# Mutations in a minibinder against a Flavobacterium WxL domain-containing protein

The target was a WxL domain-containing protein from Flavobacterium, possibly a single domain of it. The site lay mainly along its β-strands, which paired with strands of a 71-residue minibinder.

Target sequence: MGLSTHYINGNSSGQQTNHIKVTSNNGYEINVRATTEYFSLNGNMTTLPVNTIMIATSLGDDLTGSGSAAPASLQINSAVPLSTSNTNIVSSGEGESARGFHVTYSIPASQTSNYLNKEPGTYTTNVIYTVVPQ

Starting binder sequence: SNPNYVSLEVPVNGPAKVEAFDDGSVDVTFTLKFKLPAREDGASDDEYLKIIQAQEGGFVEEAPEEEEEEN

Modelled complex:
Amino acid sequence: MGLSTHYINGNSSGQQTNHIKVTSNNGYEINVRATTEYFSLNGNMTTLPVNTIMIATSLGDDLTGSGSAAPASLQINSAVPLSTSNTNIVSSGEGESARGFHVTYSIPASQTSNYLNKEPGTYTTNVIYTVVPQ
Amino acid sequence: SNPNYVSLEVPVNGPAKVEAFDDGSVDVTFTLKFKLPAREDGASDDEYLKIIQAQEGGFVEEAPEEEEEEN
């Protein structure tokens, strides 16, 4: 049973299927960062760190419809914390056309204590995915 | 070597902000939202934290608002 989503988001509705789609003629990297170290609430910066969020990335579909396998050089850092540092989630020594990657955002068990005694509400940060040709 | 262009798509609620740079890289920017619920009366730390970790649809990605501060 290949139900890895139980560990990442608690159910399938949290996984974003083919959330990242990349086309590149060359090898490439995909990196992620947040614009702030802490979430904002109601327009004010809080003490809740964005690095309490885990970004889970996995191989998605070949969206050209040809069904091509991913190249052997493709590497995925399957779970990285969100941070203001550019953090690599995907690297490939070869280009691809319309390659998807699945992404889930979650709070790992090791980070949940950061959420005690915080004001309830909607916390925000901006996230930037960067694809860099190699 | 001469970098080729790349494309990156990240579907969010509304159009994500896409920027291409001289080095051939492309950024896609969006706002990640997480709703932290109020703790129920009498809930233990463990009960509350399980709700937070298991929260379905607690993360939402939306088009970023335009920022006026950069001008």

Initially, binder strand 1 paired with target K21 and T23, while strand 3 ran along target G121 to V131. The binder's helix rested against target T112 and L116, and its strand 4 lay over target Y105. All structures and outcomes were computed, and nothing was measured experimentally. Each mutant was built from and compared with the best design so far, called the reference.

## T29N and L49I

The T29N and L49I mutant ranked about level with the reference. In binder strand 3, N29 turned threonine's contact with target N126 into a hydrogen bond and stayed against I128. In the helix, I49 touched target T112 and L116 as leucine had. Neither mutation was kept.

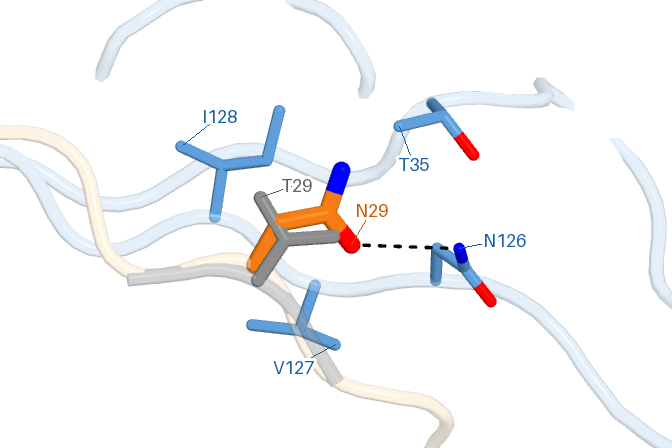
T29N near target N126 and I128, with the old side chain gray, the new one orange and target residues blue. These views use one predicted model apiece and draw its polar contacts as dashes; the text follows the consensus of the predictions, so the two can differ.

## L32M and E61A

Computed binding hardly moved with L32M and E61A. The flexible methionine in strand 3 retained target Y105 and V127 and also reached F39 and L82. Alanine in strand 4 lost target Y105 and only grazed H19. A gain and a loss may have cancelled, and the reference stayed unchanged.

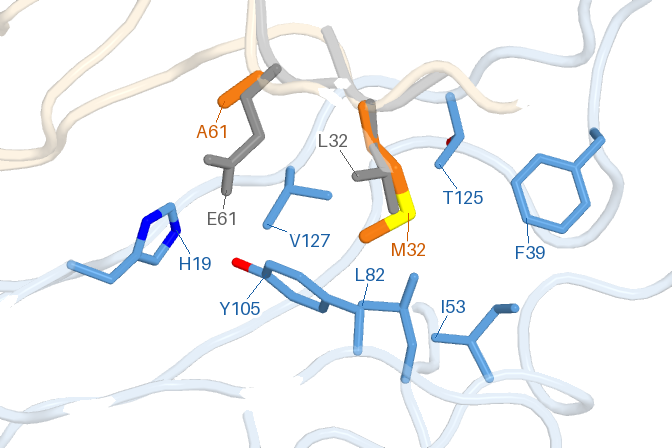
L32M and E61A with target H19, F39, L82, Y105 and V127.

## L36H and I52F

L36H with I52F left the ranking much the same. In strand 3, histidine preserved leucine's contacts, touched target P120 and hydrogen-bonded to the backbone of target Y115. In the helix, where isoleucine had made only marginal contact, phenylalanine reached target N11, I107, T112 and Y115. These additions brought no clear predicted benefit, and both mutations were dropped.

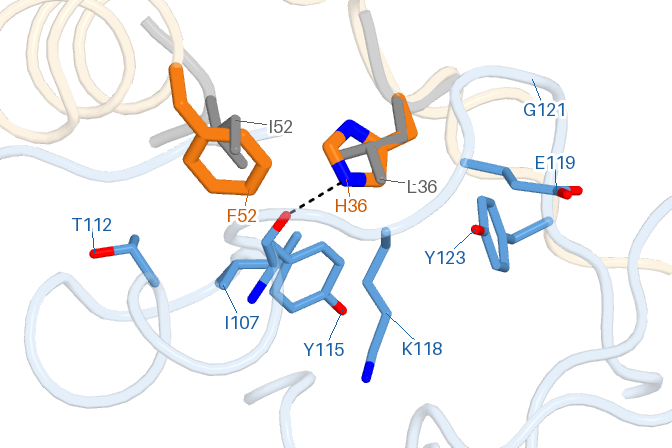
L36H and I52F with target I107, T112, Y115, K118 and Y123.

## N4Q and F30Y

By the model, the N4Q and F30Y mutant was about as likely to bind as the reference. In the binder's N-terminal loop, Q4 exchanged a hydrogen bond to target N26 for contact with P133. Binder Y30 maintained strand pairing, but its ring lay against target H19 and Y105 instead of V127 and Y129. Neither was retained.

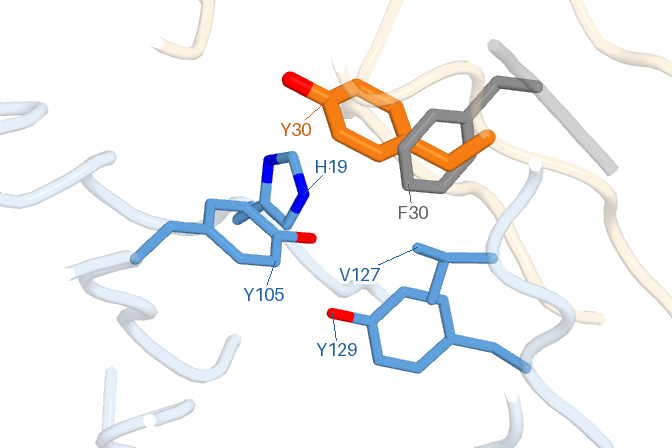
F30Y among target H19, Y105, V127 and Y129.

## S7A and L49I

S7A and L49I made no appreciable difference to computed binding. Binder position 7, in strand 1, bonded to target T23 through the backbone, which alanine could do as well as serine. Binder I49 again preserved the helix contacts with target T112 and L116. The starting design remained the reference.

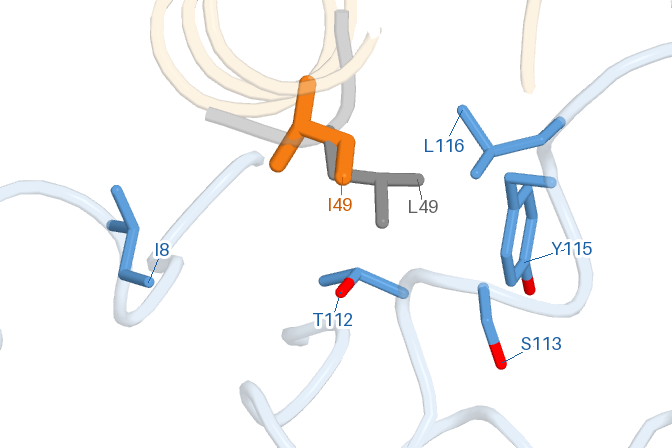
L49I near target T112, Y115 and L116.

## A38P

The A38P mutant ranked alongside the reference and was not kept. In the binder loop after strand 3, alanine and proline both touched target P120, suggesting that the loop tolerated a rigid ring without profiting from it.

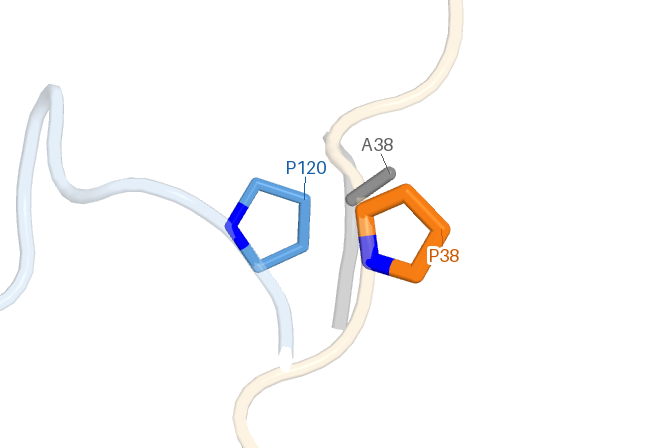
A38P beside target P120.

## S7T and F59W

With S7T and F59W, computed binding was essentially unchanged. Threonine conserved the backbone bond to target T23. In strand 4, tryptophan left phenylalanine's site at target I53, Y105, S106 and I107 for H6, S13 and Q16, pairing with the S13 backbone. Binder E61 also lost target Y105. This rearranged mutant was not carried forward.

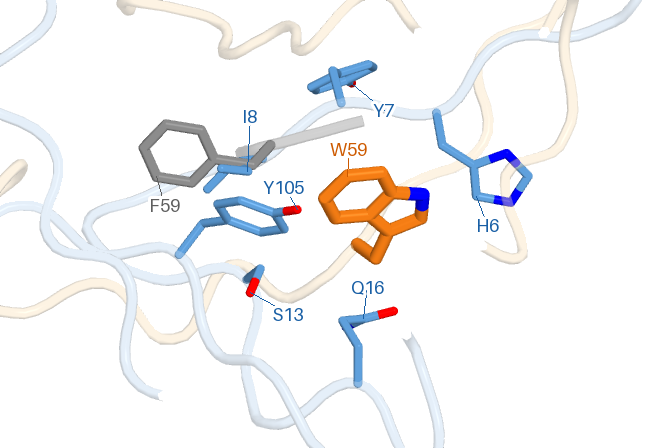
F59W near target H6, S13, Q16 and Y105, with the old binder laid onto the new pose.

## P11N and K35E

Computed binding went up with P11N and K35E. Just after binder strand 1, proline had simply rested against target H19, whereas asparagine added backbone hydrogen bonds to it. Proline lacks a backbone NH, so its replacement plausibly extended the strand pairing.

In strand 3, lysine had scarcely reached target G121 and T122, but glutamate contacted the former and hydrogen-bonded to the latter. Binder F34 also shifted from target I107 toward F39 and Y123. This comparison could not apportion the gain, and the double mutant became the reference.

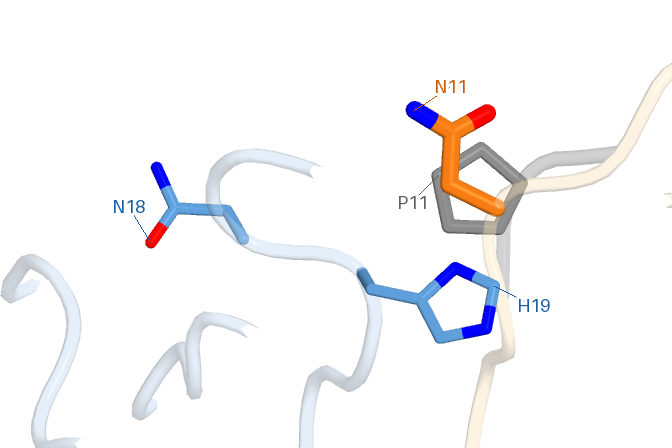
P11N beside target N18 and H19.

## Q53A and E61F

The Q53A and E61F mutant ranked better. In the helix, glutamine had touched target A109 in the reference, while alanine touched target N9. In strand 4, phenylalanine kept target Q16 and Y105 and gave up H19; an uncharged ring may have suited the tyrosine surface better than a carboxylate. Among other shifts, binder F34 returned to target I107 and binder L49 reached target I8. Both mutations were carried forward, their separate effects unresolved.

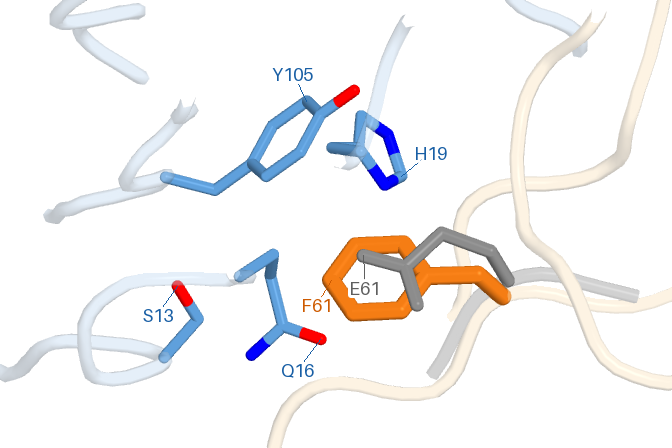
E61F with target S13, Q16, H19 and Y105.

## F59W

On its own, F59W made the design more likely to bind, by the model, and gave the next reference. Tryptophan stayed in phenylalanine's site against target S12, S13, I53, Y105, S106 and I107, and formed a hydrogen bond to target N11. Indole offers both a broad nonpolar face and an NH donor, which probably suited this partly polar patch.

Earlier, alongside S7T, the same tryptophan had settled elsewhere without benefit. Its value therefore seemed to depend on the surrounding binder sequence.

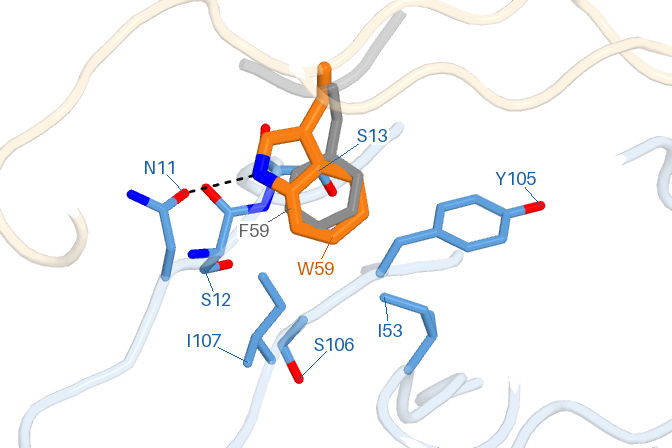
F59W with target N11, S13, I53, Y105 and I107.

## E35K

The reversion E35K had little effect on the ranking. Lysine lost the hydrogen bond to target T122 and most contact with G121, while neighbouring binder L36 gained target P120. Glutamate thus appeared dispensable, pointing to P11N as the likelier source of their joint gain, although the background had since changed. The reference retained E35.

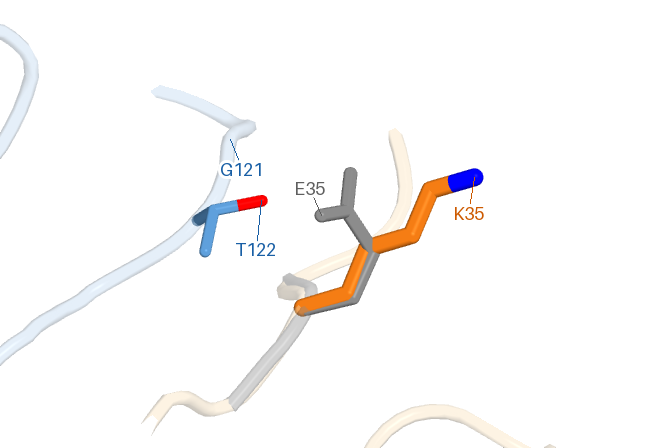
E35K beside target G121 and T122.

## D45M

Computed binding fell sharply with D45M, and the mutation was discarded. Both side chains touched target L116 from the binder helix, but in the mutant binder L49 lost that same residue, and the backbone of binder Q55 lost its hydrogen bond to target N11. Aspartate often stabilizes the start of a helix, so its removal may have disturbed the helix's placement. The contacts alone did not explain so large a drop.

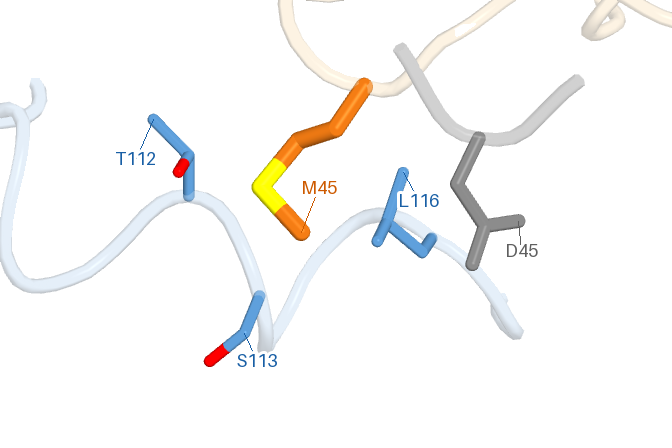
D45M near target T112, S113 and L116.

## Y5E and F30V

Together, Y5E and F30V ranked worse and were not adopted. In the N-terminal loop, glutamate still touched target N25 but lost tyrosine's backbone bonds to it and its contact with T23. In strand 3, valine kept the backbone pairing but no longer filled the space against target V127 and Y129. The loss of either aromatic residue, or both, could have been responsible.

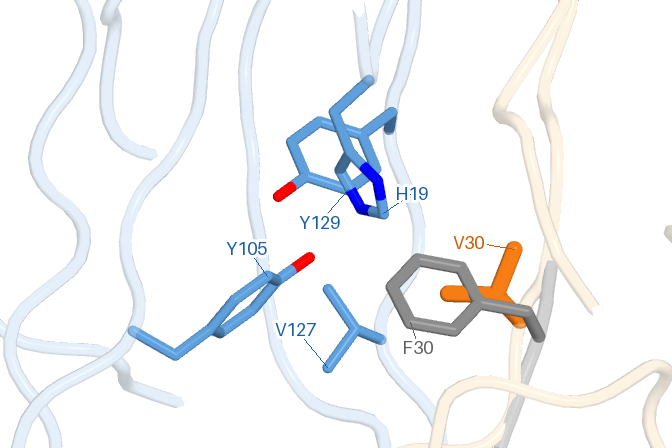
F30V with target H19, Y105, V127 and Y129.

## F30W and L32I

Computed binding held steady with F30W and L32I, both in strand 3. Tryptophan kept target V127 and Y129 and extended to H19 and Y105. Isoleucine traded target F39 for T125 while staying against Y105 and V127. This surface apparently accepted different bulky hydrophobic side chains, and the reference stood.

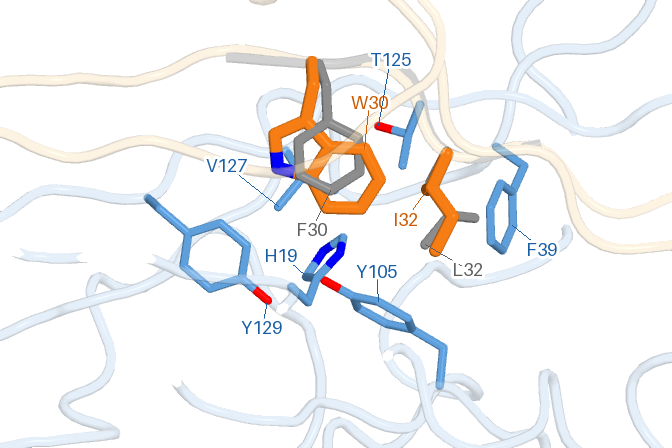
F30W and L32I with target H19, F39, Y105, T125, V127 and Y129.

## N4M

The N4M mutant ranked about the same as the reference and was set aside. Methionine touched target N26 and P133 but lacked asparagine's hydrogen bond to N26. As with N4Q, that bond from the binder loop seemed to matter little.

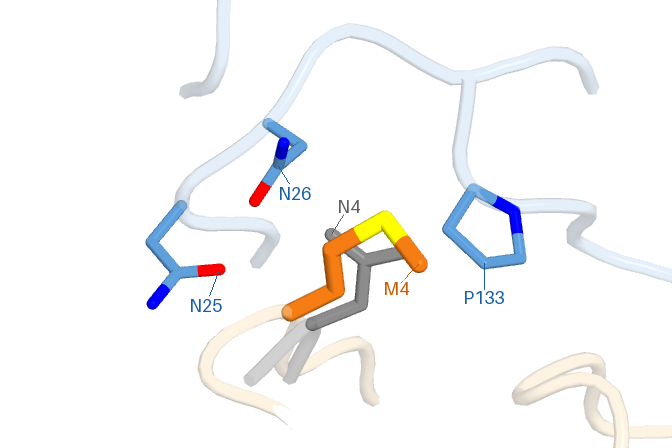
N4M near target N25, N26 and P133.

## R39L and Q55R

R39L and Q55R, both in binder loops, made binding less likely by the model. R39 had brushed target L116 and N117, whereas leucine found no lasting partner. Binder R55 kept glutamine's backbone bond to target N11. Elsewhere, binder F34 lost target N11, and binder E35 lost target G121 and T122. Because E35K had weakened those last contacts without cost, the cause remained unclear. Neither mutation was kept.

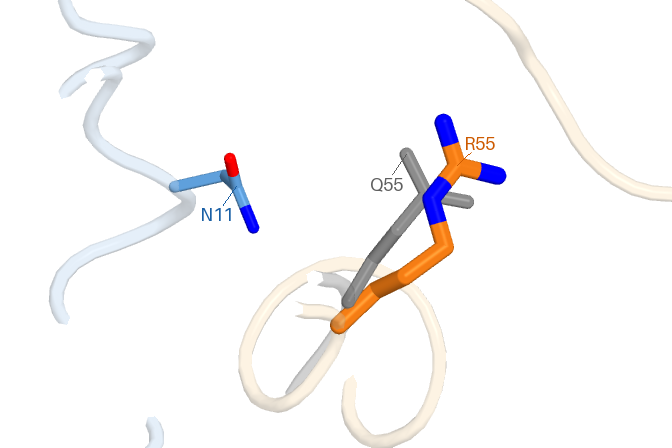
Q55R beside target N11.

## P11N, K35E, Q53A, F59W and E61F combined

The best design carried these five mutations. It ranked far better than the starting design, and its interface was predicted with confidence.

Final binder sequence: SNPNYVSLEVNVNGPAKVEAFDDGSVDVTFTLKFELPAREDGASDDEYLKIIAAQEGGWVFEAPEEEEEEN

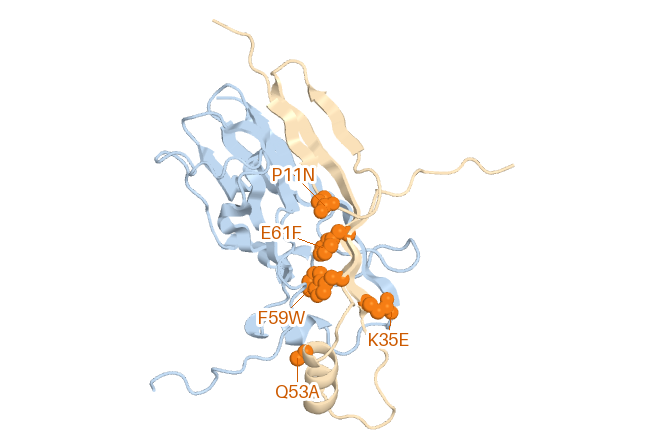
The whole final complex, with the target pale blue, the binder pale orange and side chains that differ from the start as orange spheres.

## What the predictions favored

The predictions favored a binder that paired its strand 1 and flanking loops with target H19 to N25, and its strand 3 with target G121 to V131. At binder position 11, a residue able to extend that pairing, such as asparagine, appeared preferable to proline. Strand 3 presented bulky side chains at positions 30, 32, 34 and 36 to a surface including target Y105, Y115, Y123, V127 and Y129. Mutants with tyrosine or tryptophan in place of binder F30 held their rank.

On binder strand 4, the model preferred tryptophan at 59 when it sat against target I53, Y105 and I107 and bonded to N11. It also favored phenylalanine at binder position 61, tested only together with alanine at 53. Binder positions 4, 7, 35, 38 and 49 tolerated the substitutions tried, and extra contacts did not reliably raise computed binding.

The clearest change to avoid was replacing binder D45 with methionine. The predictions also disfavored the pairs Y5E with F30V and R39L with Q55R.